# A minibinder interface on a Bordetella type III secretion protein

A lone tyrosine marks the binding site on this Bordetella type III secretion protein. It lies where a leucine-rich helical surface meets a polar rim of histidine, glutamine and lysine.

Target sequence: MMPHTLPSPSLQVRELLQLLAHHYQLQRQWSKTVALLAALDALDAIDSQSLLALALGYLHQGEPRMALVTLDKRALRATPDAAGHLVRAQAMQALNRPDDARQAMRDYMALRAASCASATPP

Starting sequence of the 70-residue minibinder: RKRSYVVTEADEQLRRRLRDIFTDDEADELLDLLDAVIQTSSREQKLRAFQVLAAHLAGALRRARERAAQ

Computed backbone of the complex, before any changes:
């Protein structure tokens, strides 16, 4: 039984692997970012922040459909934030879906406007 | 070792960060396994290589925690 069941990575292992992926994301090493995060996604061991990074990585690799699948998974876990809507707009633009891209951009701008209103300078 | 050209700035910065937690040998092995995941073109072989990386990382973390508990 145990030898035929792949062990799930512990929470600490998953967190460190996501930190390694984010290190490469900050260095704009998108192939390394996607390799790590896509594997974590396949093992169902990926958090919402890393799903956003994975979607962005798919866009940089020219795979906007995979970016949308990833964003949809993220949206099932939590209400999309501004960054999620922005990446979705970029994916829709890459797929030549301009009405959907405009809608995602409107959603992005609405959240940014709410954030900027609360941070109005003196 | 066999990797005579592991010279990317990102990889060297990561090695430096890994050394805060891991021994040099542990950090070197983890970076070699990461490179194996990246270099493998087959989707199934990438996942297998990633699982090897995750298992070695789990062992390295356990040993690091044991050292810190001293």

All structures and effects described here are computational predictions, evaluated at the binding interface, and none is measured.

In the starting design, binder helix 1 runs along the rim formed by target H23, Y24, Q27 and K32. Helix 2 rests against target Y24, K32 and L36, while helix 3 covers the nonpolar surface that includes target V13, L16, L17 and L43. Each mutant is made from, and compared with, the best design so far, called the working design.

## The binder's loops and the polar rim

T40A, in the loop after binder helix 2, comes out ahead in the prediction and enters the working design. Neither threonine nor alanine makes a lasting contact with the target, so the contacts do not explain the gain.

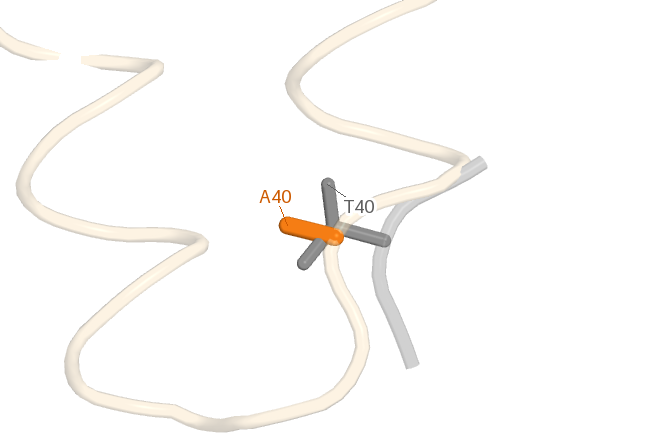
T40A, with the old side chain in gray and the new in orange; target residues, blue in other close-ups, are too distant to be drawn. Dashes in these pictures mark polar contacts in a single prediction; only those that persist from model to model count as bonds in the text.

D11V, in helix 1, is predicted to be severely damaging. The aspartate forms a hydrogen bond with target Y24 and a salt bridge with target K32. Valine can form neither, which is a plausible cause, although the mutant cannot be placed reliably on the target.

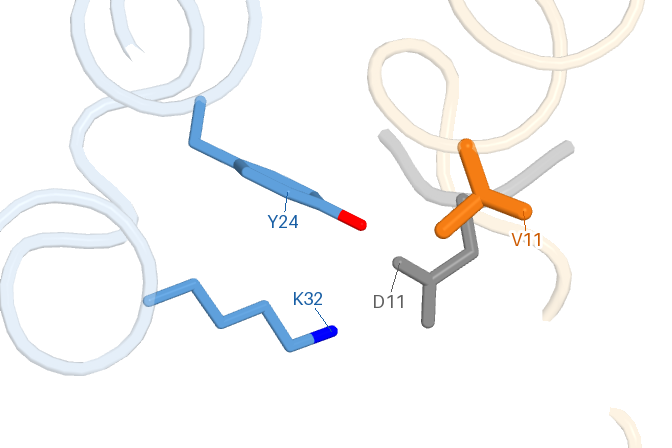
D11V beside target Y24 and K32.

Q70A, at the binder's C-terminus, underperforms in silico, and the glutamine stays. Neither residue engages the target consistently, leaving the loss without an evident cause at the interface.

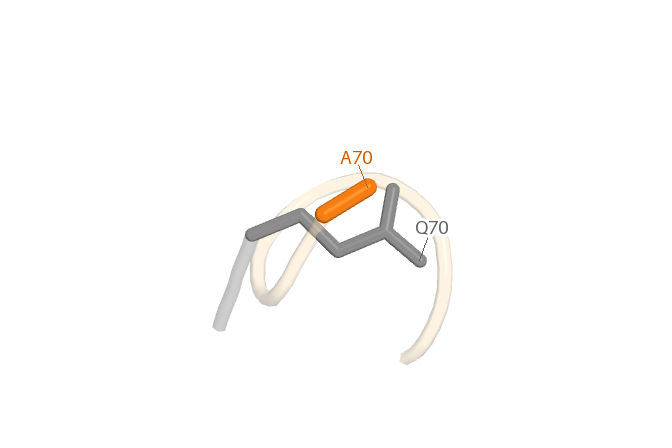
Q70A, with no target residue near enough to be drawn.

With Q13T in helix 1, predicted affinity is much lower. Glutamine hydrogen-bonds to target Q27, whereas threonine rests against target H23. The shorter side chain probably cannot span the distance to Q27, and its β-branching is also less suited to a helix.

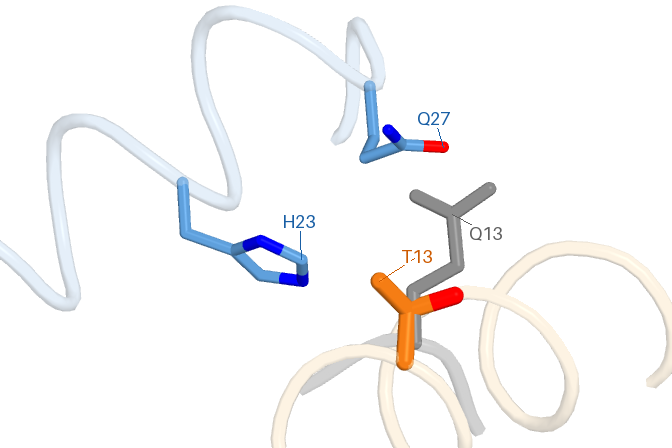
Q13T with target H23 and Q27.

## Helices 1 and 3

A49N, in helix 3, comes out far ahead in the prediction and joins T40A in the working design. Position 49 has no persistent target partner before or after the mutation. An effect on the binder's own conformation is conceivable, but the contacts offer no explanation.

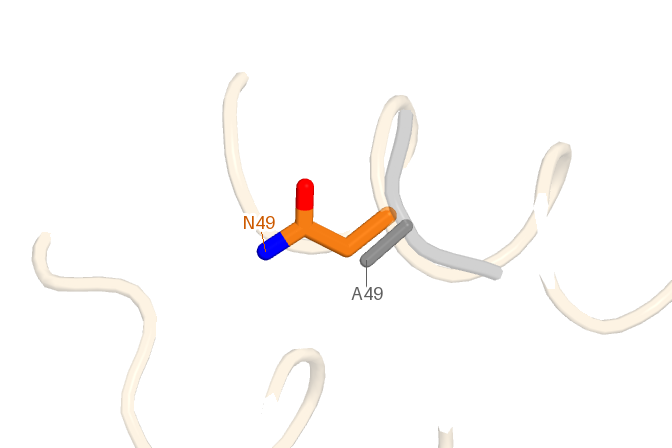
A49N, with no target residue within drawing range.

The helix 1 mutant D11N falls far behind in the prediction, and its binding mode is uncertain. Asparagine keeps roughly the shape of aspartate and could still hydrogen-bond to target Y24, but it has no charge to pair with target K32. Together with D11V, this suggests that the carboxylate itself matters.

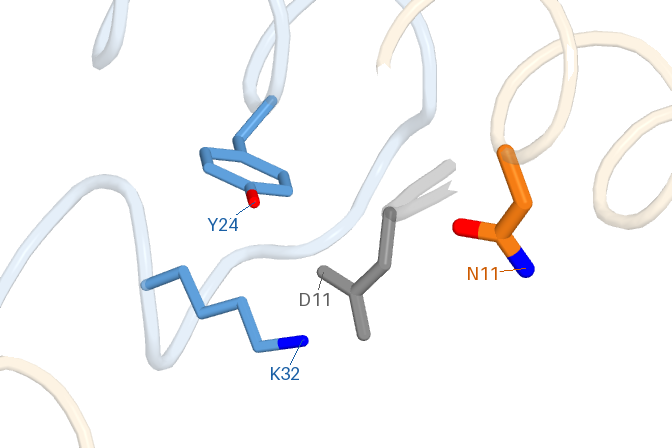
D11N laid onto the earlier design's pose, with target Y24 and K32.

In helix 3, Q51F underperforms in silico by a wide margin. In the working design, the glutamine now hydrogen-bonds to the backbone of P7 in the target's N-terminal loop. Phenylalanine lies against target L43 instead, and binder F22 loses contact with target L16. The new nonpolar contact apparently fails to make up for the polar link to the loop.

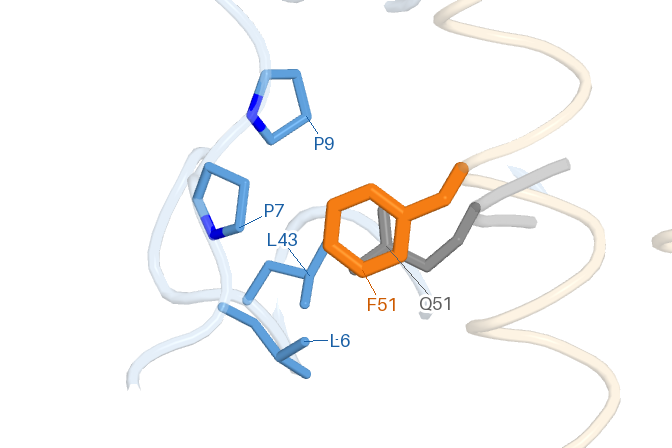
Q51F among target L6, P7, P9 and L43.

## The nonpolar stripe from target V13 to Y24

Predicted affinity is far lower for L14H, in helix 1. The leucine nestles among target L20, H23 and Y24, while the histidine mutant yields no dependable arrangement of the complex. A flat, polar imidazole is probably a poor substitute for an aliphatic side chain in this recess.

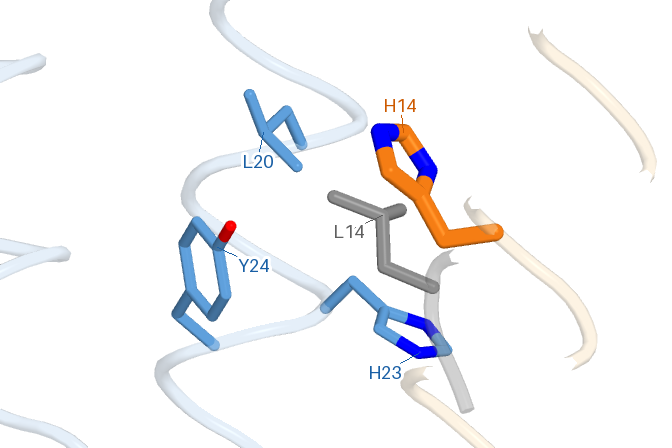
L14H with target L20, H23 and Y24.

L18M, one turn along the same helix, is predicted to be strongly damaging. Leucine only grazes target L20, and methionine holds no regular contact at all. Its greater flexibility may be a cost, but so small a change in contact does not readily account for so large an effect.

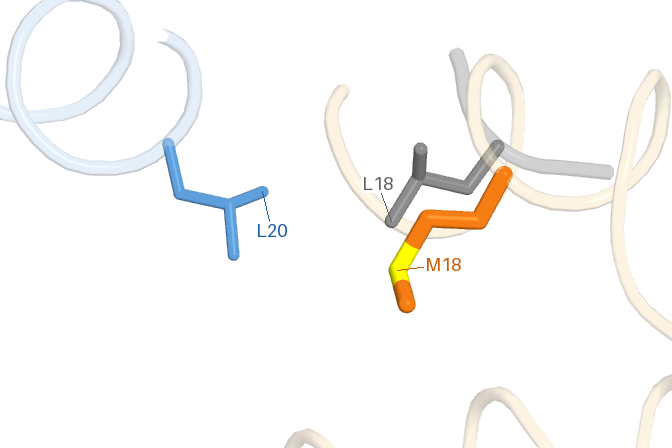
L18M near target L20.

A58F, in helix 3, comes out far behind in the prediction. Alanine just reaches target V13, and phenylalanine makes fuller contact with it. Elsewhere, binder Q51 gains a contact with target L6 and binder F22 leaves target L16. These shifts suggest that the ring is accommodated only by reseating the binder less favorably.

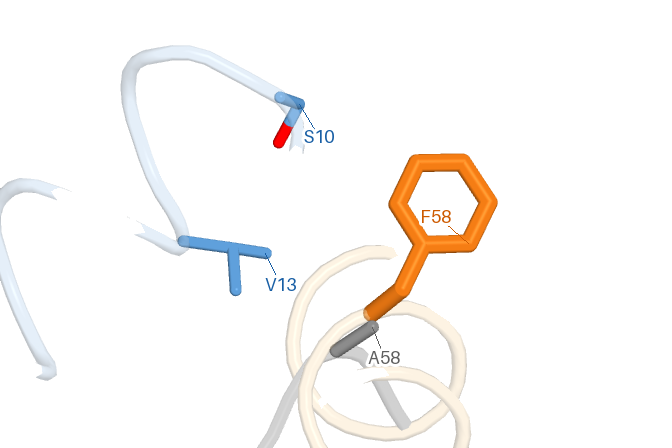
A58F beside target S10 and V13.

L30Y, in helix 2, is predicted to be tolerated, with essentially no change, and is not carried forward. Tyrosine keeps the leucine's contact with target L20 and adds both packing and a hydrogen bond with target Y24. However, binder A10 no longer touches Y24, and the hydrogen bonds from binder D11 to target Y24 and from binder Q13 to target Q27 disappear. The gains on helix 2 seem to cancel against the losses on helix 1.

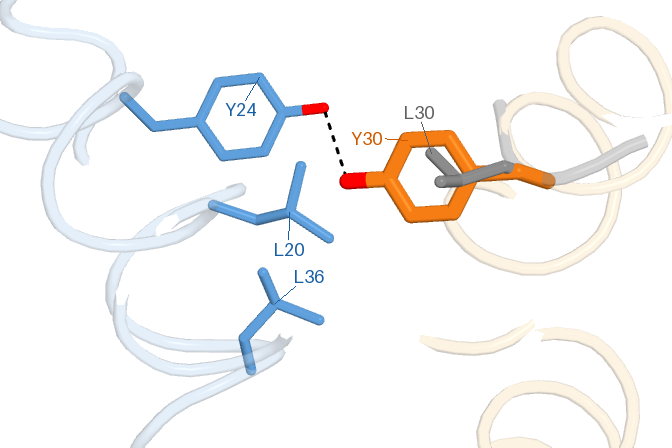
L30Y with target L20, Y24 and L36.

L18Y, in helix 1, outperforms the working design in silico and is retained alongside T40A/A49N. Tyrosine settles against target L20, which leucine scarcely reaches. Binder L14 gains a backbone hydrogen bond with target H23, and binder I21 and L57 pick up target L16 and L20, respectively. In exchange, binder F22 releases target L16 and binder L53 releases target L17. Closer packing around L20 probably outweighs these losses, with the rigid ring supplying a contact that methionine does not.

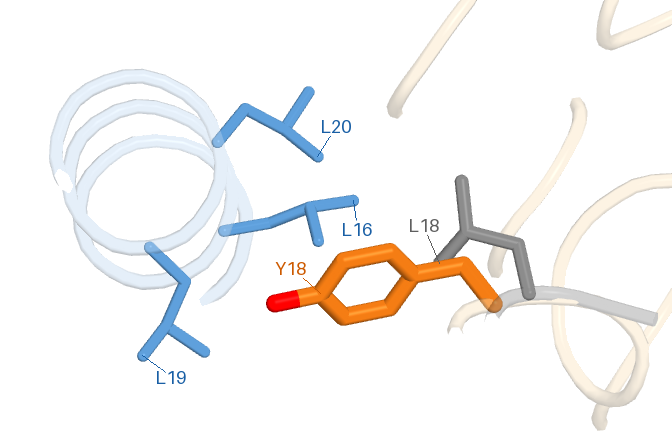
L18Y facing target L16, L19 and L20.

## The surface beneath helix 3

F50I leaves predicted affinity about level, so the working design keeps its phenylalanine. The ring spans target L17, L36, A39, L40 and L43, whereas isoleucine reaches only A39 and L43. The backbone hydrogen bond between binder L14 and target H23 is lost, as are the contacts of binder L34 with target K32 and binder L47 with target A39. Meanwhile, binder F22, I38 and L57 gain target L20, S31 and V13, respectively, a redistribution that may compensate for the smaller side chain.

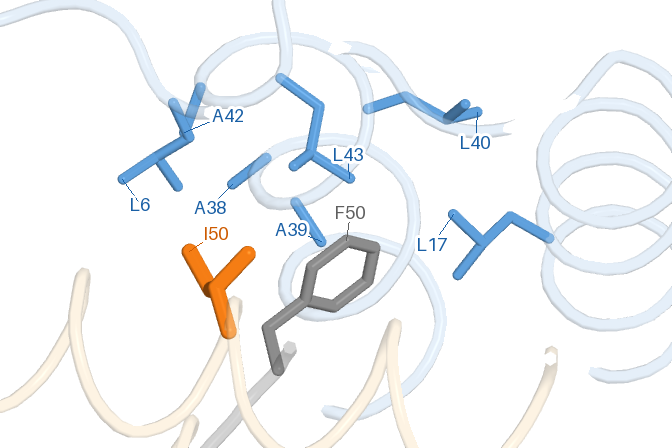
F50I with target residues including L17, A39, L40 and L43.

A54W is predicted to be roughly neutral and is not adopted. Alanine lightly brushes target P9 and V13, while tryptophan spreads across target S10, V13, R14 and L17. The added surface may be offset by the loss of the hydrogen bond from binder Q51 to the target P7 backbone, and of the contact between binder V37 and target A35.

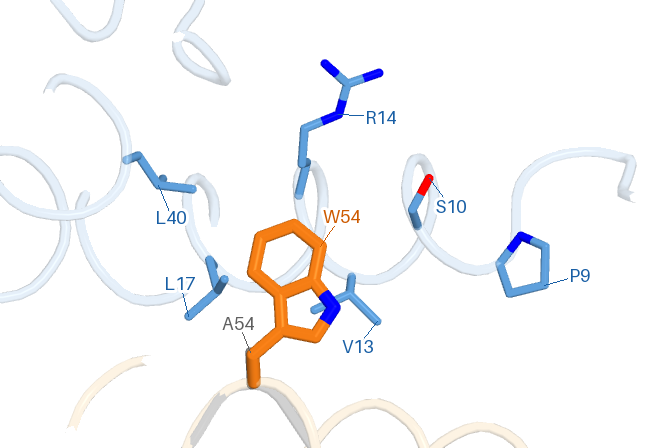
A54W among target P9, S10, V13, R14, L17 and L40.

## The binding face of helix 1

For I21P, predicted affinity is much lower. Isoleucine lies against target L16 in the working design, and the proline mutant has no trustworthy placement. Proline lacks the amide hydrogen needed for helical hydrogen bonding, so it may distort the end of helix 1 as well as remove a nonpolar contact.

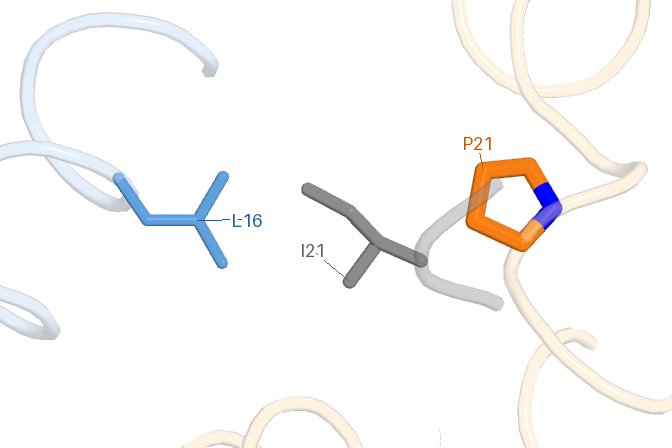
I21P superimposed on the earlier design's pose, next to target L16.

Y18W underperforms heavily in silico. Tryptophan still contacts target L20, and binder L53 regains target L17. However, binder L14 loses its backbone hydrogen bond with target H23, binder I21 parts from target L16, and binder L30 from target L20. Taken with the leucine and methionine results, this points to a narrow shape preference, in which tyrosine fits and the bulkier indole unsettles its neighbors.

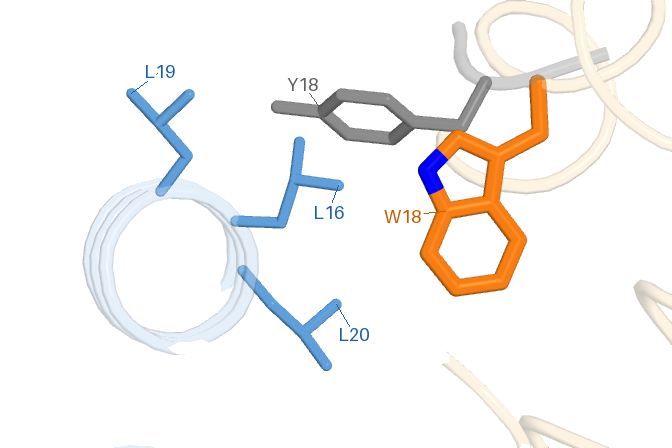
Y18W with target L16, L19 and L20.

D11W is predicted to be highly damaging, and the mutant's orientation on the target remains unresolved. Aspartate bridges target Y24 and K32 with a small, charged group, whereas tryptophan is large and neutral. As with valine and asparagine, loss of the carboxylate is the simplest interpretation.

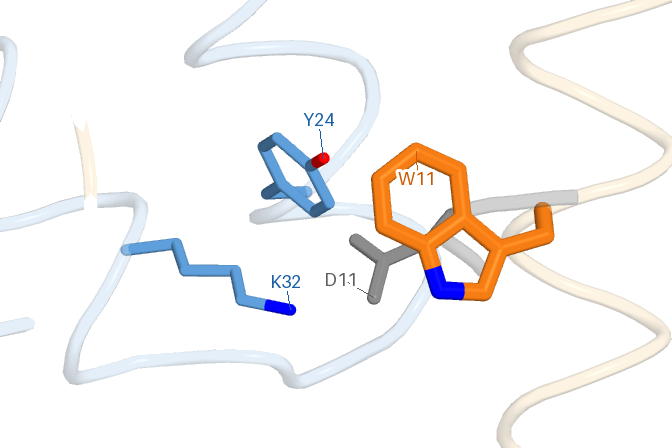
D11W laid onto the earlier design's pose, beside target Y24 and K32.

## The interface as a whole

The best design overall is T40A/A49N/L18Y, which comes out far ahead of the starting design in the prediction and has a confidently modelled interface.

Final sequence: RKRSYVVTEADEQLRRRYRDIFTDDEADELLDLLDAVIQASSREQKLRNFQVLAAHLAGALRRARERAAQ

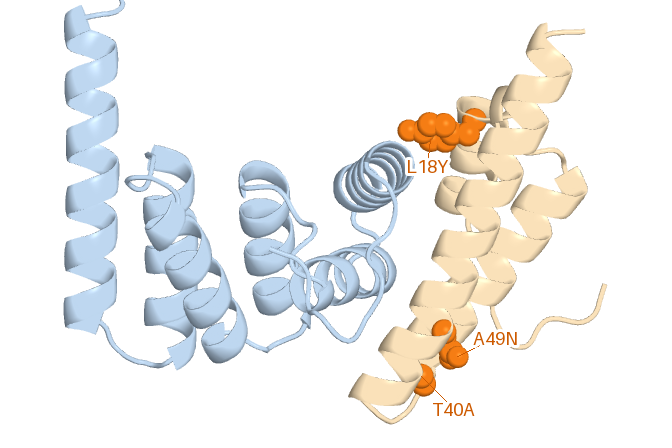
The final complex, with the target in pale blue, the binder in pale orange and the side chains that differ from the start as orange spheres.

At the polar rim, the predictions favor aspartate at binder position 11, paired with target Y24 and K32, and glutamine at position 13, reaching target Q27. Beside these, they favor leucine at position 14, tyrosine at 18 against target L20, and a helix-compatible residue such as isoleucine at 21 over target L16. On helix 3, glutamine at position 51 is preferred to phenylalanine and links the binder to the target's P7 backbone.

Binder L30, L34, L47, F50, L57 and L61 supply much of the remaining nonpolar cover, with some latitude at positions 30 and 50. Away from the contacts, the predictions prefer binder A40, N49 and Q70, for reasons the interface does not reveal.

The changes to avoid are neutral replacements for binder D11, threonine at 13, histidine at 14, methionine or tryptophan at 18, proline at 21 and phenylalanine at 51 or 58. Larger aromatics at positions 30 and 54 bring no predicted benefit, so added contact appears worthwhile only when the existing polar interactions survive it.